# A minibinder against an EAL domain-containing protein

Target, from an EAL domain-containing protein of Enterobacteriaceae: MPAGILGSLVLLLLWLRIRQNYLSPKRKLQRALEKHQLFLYYQPIIDIKTEKCIGAEALLRWPGEQGQVMNPAEFIPLAEKEGMIEQVTDYVIDNVFRDLGAYLATHADRYVSINLSASDFHTSRLIARTNQKTEQHAVRPQQIKFLK

Starting minibinder, 93 residues: MKTELKIEEDDGGIVASYEITKGDLRIVAWLESSEDEDGEPEYTIYVNLYDDSKPDADPVFLGEQEIETSDLEDAIAEMVEMAELFADFLLDD

Structure prediction before any mutation:
């Protein structure tokens, strides 16, 4: 077999192996968390009695490679399956305080709701992390609400 | 609290913006237009929070909302309402 044909086959096989390792859903989620590629949106919550917005729900979003936001129904089950749900929840908590910690500290009757999955069932670590963050930012613990 | 509404701003498809200021804090909502499959205008609201006491900090992205109306006046009213909700939440008003 000519040396040029053999070299091309080696390069093709290397390219195929790299392609097979590229785009793993777990690896994509790990990198997105590490590179801070997920974002929070906030949905205002209106108090029916006062008709004022005193809270917001934090909503996690993961933009895809082509700018399309991935459906949460796709990446939350992946995080649960791959044992990454605690990393996802920690990411949300950290970003709520990065985004709004200073403002919550000066607005004691305002709150943010954070959604939990069923896999967040073992909550002592979650509570400890949240308490550390509320202390660091001078936020009252009741200003962070967890929803299932 | 100081408010300012601007219409027909020619900046990347922005057709309106609304700013609520209290001290160094500014909530800025803006309205972007595009066209749907039928050629009708579609509007999307974006809202940011700026802290002018920290000029090197990135603004906080608060959210976005696609609007079902093709009526510009209705879209502006929804943009203003969304900004006022975030001002209630963040600006002590």
């Amino acid at each position: 077999m000519p040396a040029g044909i053999l070299g091309s086959l080696v390069l093709l096989l290397l390219w195929l192996r790299i392609r097979q390792n590229y785009l793993s859903p777990k690896r994509k989620l790990q990198r997105a968390l590490e590179k801070h590629q997920l974002f929070l949106y906030y949905q205002p919550i209106i108090d029916i009695k006062t008709e004022k917005c005193i809270g917001a729900e934090a909503l996690l979003r993961w933009p895809g490679e082509q700018g399309q936001v991935m459906n949460p129904a796709e990446f939350i089950p992946l995080a649960e399956k791959e044992g990454m749900i605690e990393q996802v929840t920690d990411y949300v908590i950290d970003n709520v305080f990065r985004d709004l910690g200073a403002y919550l500290a000066t607005h004691a009757d305002r709150y943010v709701s954070i959604n939990l999955s069923a896999s967040d069932f073992h909550t002592s670590r979650l509570i400890a992390r949240t308490n550390q963050k509320t202390e660091q930012h001078a936020v009252r613990p009741q200003q962070i609400k967890f929803l299932k | 609290m100081k408010t300012e509404l601007k219409i027909e701003e020619d900046d990347g498809g922005i057709v309106a913006s609304y700013e609520i200021t209290k001290g160094d804090l500014r909530i800025v909502a803006w309205l972007e237009s595009s066209e749907d499959e039928d050629g009708e205008p579609e509007y999307t609201i974006y809202v940011n929070l700026y802290d002018d006491s920290k000029p090197d900090a990135d603004p906080v992205f608060l959210g976005e909302q696609e609007i079902e109306t093709s009526d510009l006046e209705d879209a502006i009213a929804e943009m203003v309402e969304m900004a006022e909700l975030f001002a209630d939440f963040l600006l002590d008003d």

The site combined target strands, carrying Y41, Y42, P44, I46 and C53 to A56, with helical residues D99, L100 and Y103 and loop residues H107 and R110. The binder met it with its helix and its third, fourth and fifth strands. Every structure and binding verdict here came from prediction, not measurement. Each design was made from, and compared with, the best so far, called the baseline.

## L85I

At first pass, L85I seemed neutral for predicted binding. In the binder's helix, L85 had rested against target P44 and I46. Isoleucine kept P44 and exchanged I46 for C53, suggesting that either aliphatic shape suited this patch. The substitution was not kept.

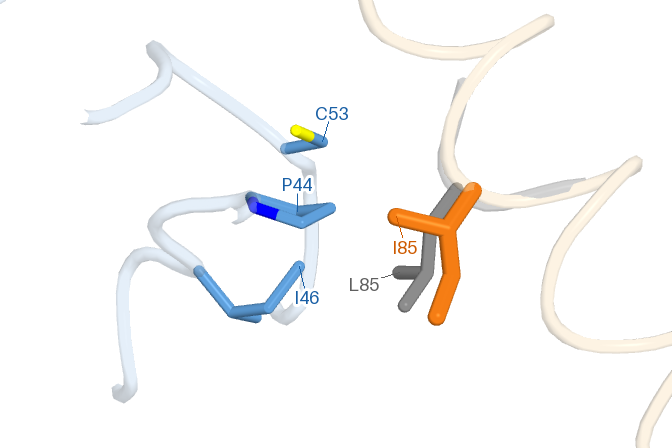
L85I beside target P44, I46 and C53, with the old side chain gray, the new one orange and target residues blue. Throughout, dashed lines are the polar contacts of just the one model drawn; the discussion ignores those that don't recur across predictions.

## L25M

Predicted binding after L25M remained comparable. On the binder's third strand, methionine lay against target Y103 as leucine had, one nonpolar side chain apparently standing in for another. The baseline was unchanged.

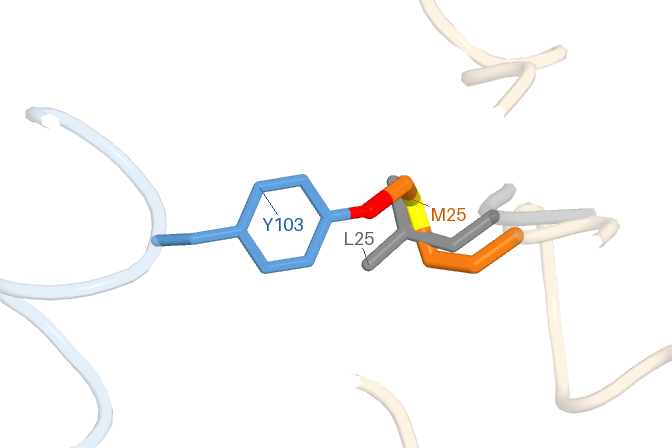
L25M beside target Y103.

## L49Y/F61I/L62K

The affinity of L49Y/F61I/L62K was estimated to be far below the baseline's, and the design was dropped. In the binder's strands, L49 had touched target Y103, F61 had touched target Y41, and L62 had shared a backbone hydrogen bond with target Y42. The variant could not be placed reliably on the target, and no single substitution could be blamed.

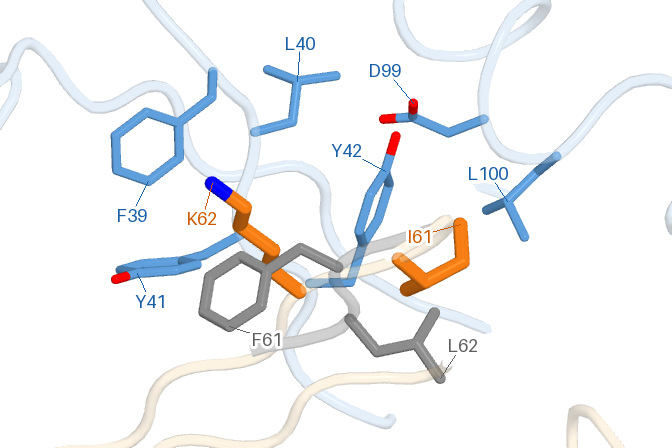
L62K and F61I with target F39 to Y42, D99 and L100.

## L62F

In the L62F variant, the modelled interaction was greatly weakened, so leucine stayed. No dependable complex emerged to show why. Phenylalanine could in principle make the same backbone bond to target Y42, so its bulk may have prevented the strands from meeting.

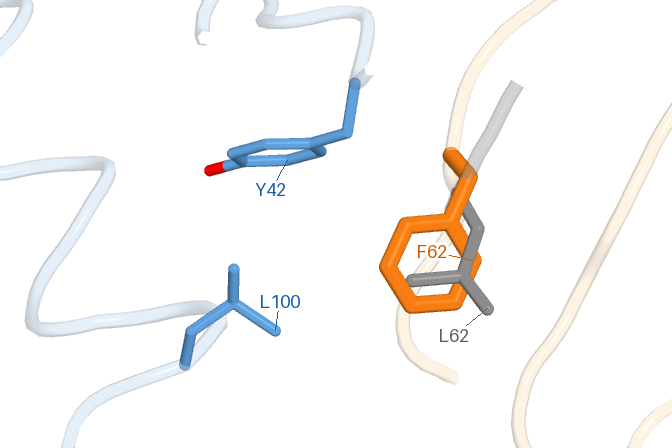
L62F with target Y42 and L100.

## L25D

L25D appeared to help predicted binding greatly and became the baseline. Aspartate preserved the third strand's contact with target Y103 and added a hydrogen bond to it. Elsewhere, binder L90 gained contact with target L100, and binder L91 with target Y103. A carboxylate can accept a hydrogen bond from a tyrosine hydroxyl, which plausibly gave it the advantage over leucine and methionine.

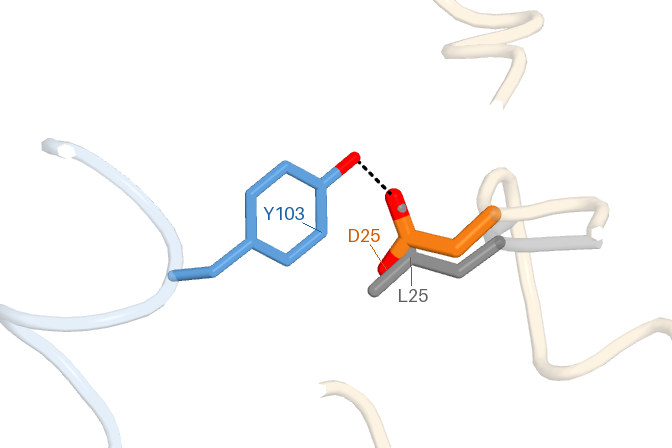
L25D beside target Y103.

## E81R

Predicted binding improved after E81R, which was carried forward. In the binder's helix, glutamate had made no lasting target contact, and arginine only grazed target I46. So faint a contact did not explain the gain, although the charge reversal may have contributed.

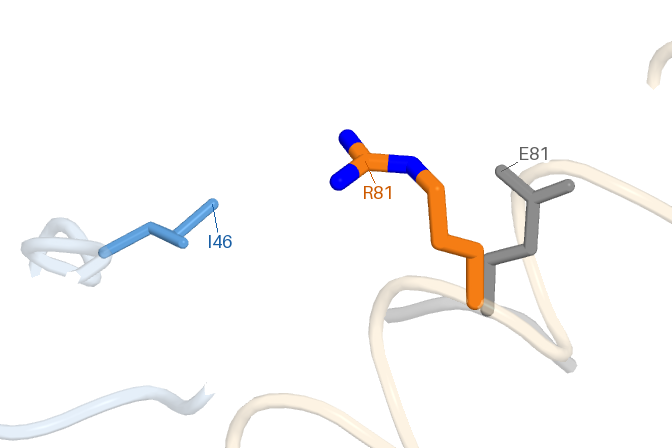
E81R near target I46.

## V60H

The V60H variant's affinity was estimated to be far lower than the baseline's, and it was set aside. On the binder's fifth strand, histidine retained valine's contact with target D99 and added a hydrogen bond to it, while binder D88 gained one to the backbone of target C53. However, binder L85 lost contact with target C53, and binder F89 with target L100. The lost nonpolar packing may have outweighed the new bonds.

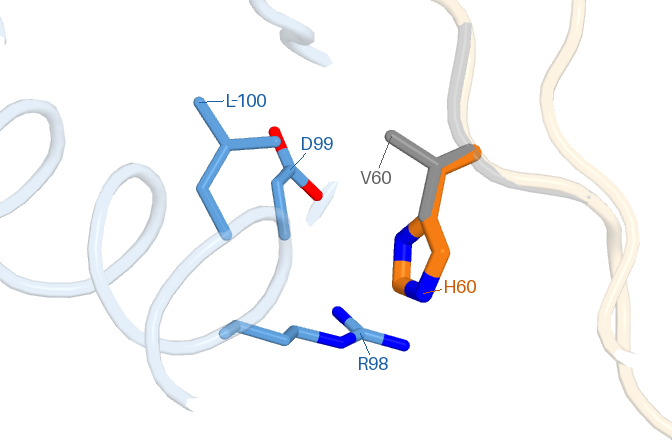
V60H with target R98, D99 and L100.

## V60I/I67A/D88Q

In V60I/I67A/D88Q, the computed interaction was strengthened, and all three substitutions entered the baseline. Binder I60 sat against target D99 as valine had, and binder loop position 67 made no persistent contact before or after. In the binder's helix, Q88 replaced aspartate's packing against target C53 with a hydrogen bond to that residue's backbone, while its own backbone stayed bonded to target R110.

The backbone bond from binder L90 to target H107 disappeared, as did a salt bridge between binder D92 and target K52. Glutamine's longer reach may have helped, but no design isolated its contribution.

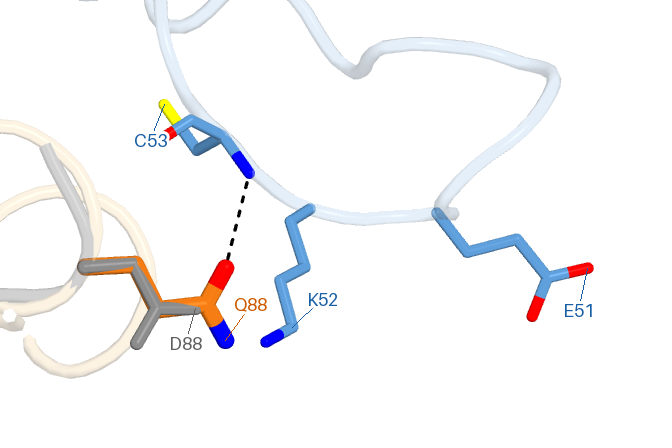
D88Q with target E51, K52 and C53.

## E64Q

E64Q seemed to make little difference to predicted binding and was not adopted. On the binder's fifth strand, both glutamate and glutamine leaned against target Y41 and hydrogen-bonded to it, suggesting that the negative charge was dispensable.

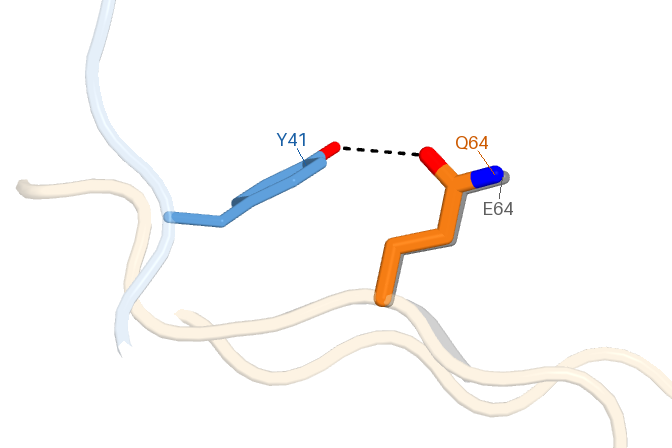
E64Q beside target Y41.

## Q88F

Predicted binding deteriorated sharply after Q88F, so glutamine remained. The ring lay against target K52, C53 and R110, and the binder's backbone bond to R110 survived, but the hydrogen bond to the C53 backbone was gone. Binder L85 also parted from target P44, and binder F89 from target L100. A bulky ring here may have unsettled its neighbours on the helix.

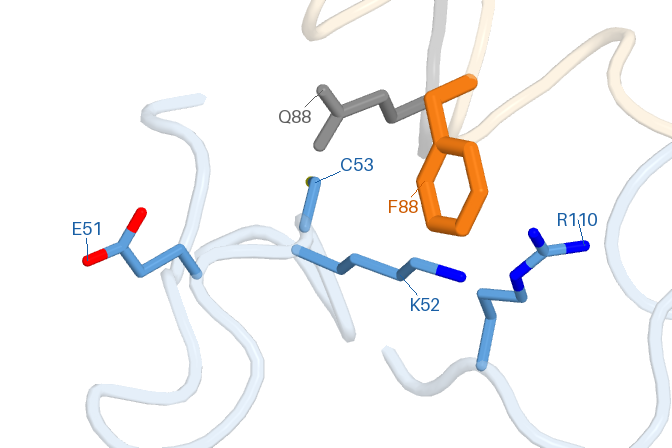
Q88F with target E51, K52, C53 and R110.

## E64D/L90N/L91M

The estimated affinity of E64D/L90N/L91M fell far below the baseline's, and the design was discarded. Binder E64 had bonded to target Y41, while at the end of the binder's helix L90 had covered target L100 and Y103, and L91 had also met Y103. The variant gave no trustworthy bound arrangement. A shorter acid and a polar amide at a hydrophobic contact were plausible liabilities, but the three effects could not be separated.

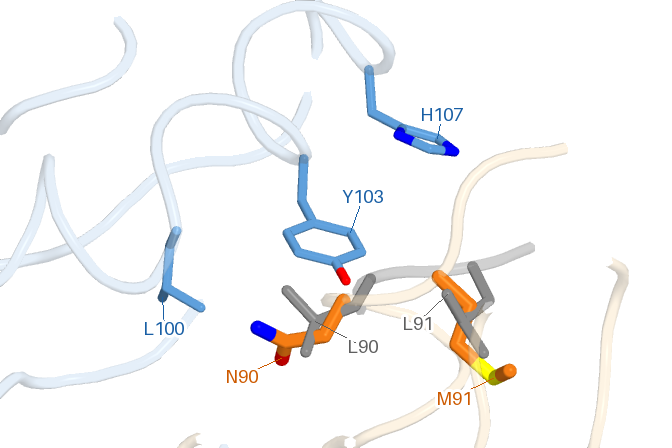
L90N and L91M, overlaid on the baseline's pose, with target L100, Y103 and H107.

## L49Y/F61I/F89I

In L49Y/F61I/F89I, the predicted interaction was much weakened, and the baseline stood. Binder L49 had met target Y103, and binder F61 had met target F39 and Y41. From the binder's helix, F89 had nestled among target C53 to A56, L100, R110 and Y111, its backbone bonding to C53 and R110. The variant's placement was uncertain. Removing aromatic rings may have cost packing, but L49Y/F61I had also appeared in an earlier poor design, so F89I could not be singled out.

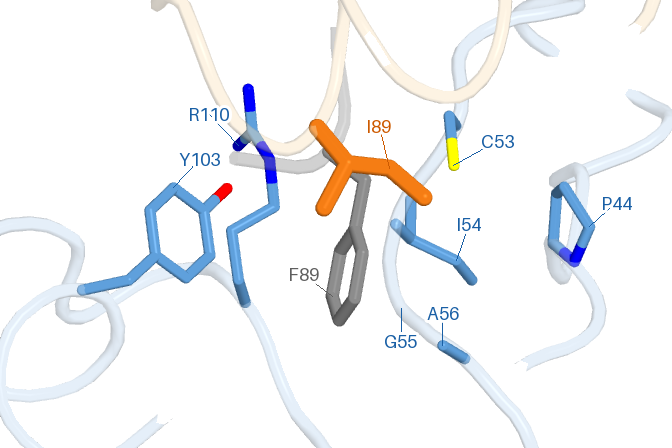
F89I with target P44, C53 to A56, Y103 and R110.

## D25K/Q65S/F89A

D25K/Q65S/F89A seemed to hurt predicted binding severely and was rejected. Lysine removed the carboxylate that had bonded to target Y103, serine replaced a fifth-strand glutamine that only brushed target Q43, and alanine removed the ring lodged against target C53 to A56. The changes at 25 and 89 were the likelier causes, though neither was tested alone and no reliable complex was obtained.

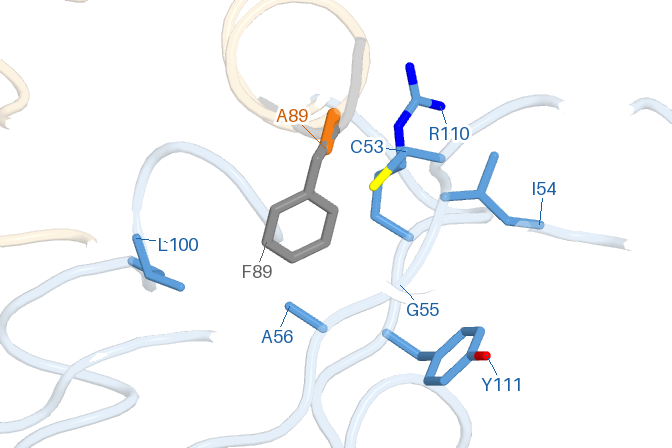
F89A, overlaid on the baseline's pose, with target C53 to A56, L100, R110 and Y111.

## F86P

Computed binding deteriorated greatly after F86P, which was not retained. Binder F86 had pressed against target Y42 and P44, whereas the variant had no well-defined position on the target. Proline removes the aromatic surface and tends to break helices, and either effect could have been responsible.

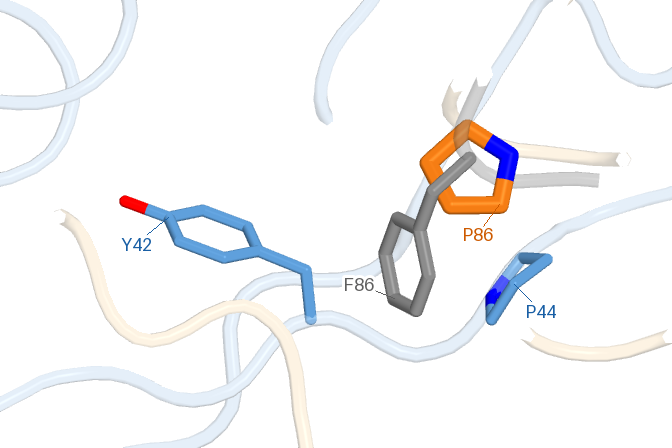
F86P, overlaid on the baseline's pose, with target Y42 and P44.

## F89W

The F89W variant's affinity was estimated to be close to the baseline's, and phenylalanine stayed. Tryptophan preserved the backbone bonds and most of the packing, reached target Y42 and V112, and exchanged packing against target Y111 for a hydrogen bond to its backbone. Binder L90 regained its bond to target H107 but lost contact with target Y103. The pocket apparently accepted a larger ring without net benefit.

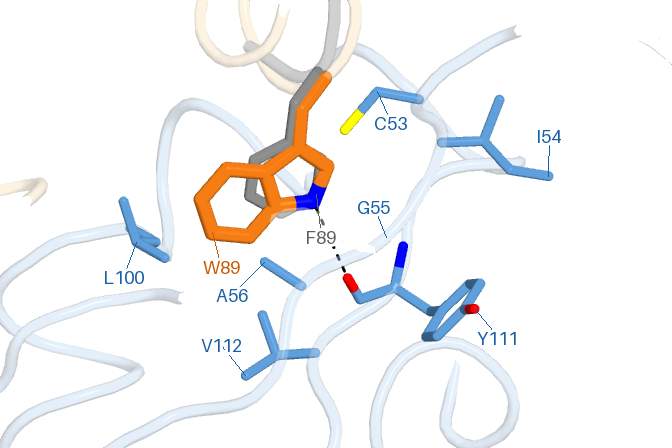
F89W with target C53 to A56, L100, Y111 and V112.

## L25D/V60I/I67A/E81R/D88Q

The best design overall: MKTELKIEEDDGGIVASYEITKGDDRIVAWLESSEDEDGEPEYTIYVNLYDDSKPDADPIFLGEQEAETSDLEDAIAEMVRMAELFAQFLLDD

With these five substitutions, it was predicted to bind far better than the starting design, and its interface was modelled with confidence.

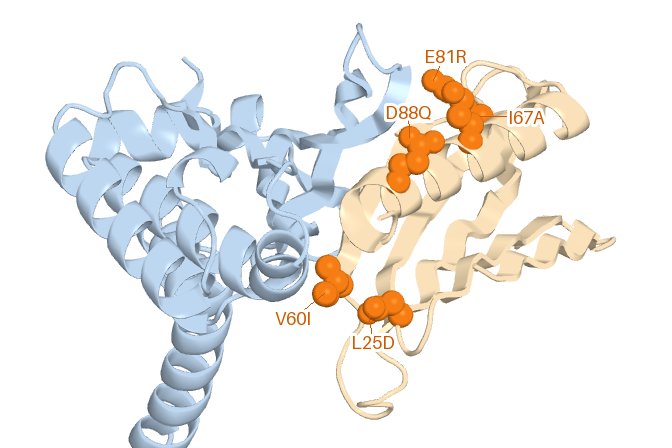
The final complex, with the target pale blue, the binder pale orange and side chains that differ from the start as orange spheres.

## What the target wanted

Along the binder's helix, the predictions favored hydrophobic side chains: leucine or isoleucine at 85 and phenylalanine at 86 over target P44, and phenylalanine or tryptophan at 89 against target C53 to A56. Binder L90 and L91 covered the patch formed by target L100 and Y103, though neither was varied alone. On the strands, the favored designs kept L49, an aromatic F61, valine or isoleucine at 60, and L62 with its backbone paired to target Y42.

Polar groups were favored where they had partners: aspartate at 25 for target Y103, the largest predicted gain, glutamate or glutamine at 64 for target Y41, and glutamine over phenylalanine at 88 for the target C53 backbone. Arginine at 81 was preferred to glutamate for unclear reasons.

The clearest things to avoid were histidine at 60, phenylalanine at 62 or 88, and proline at 86. The predictions did not reward added contacts that came at the expense of packing by binder L85 and F89.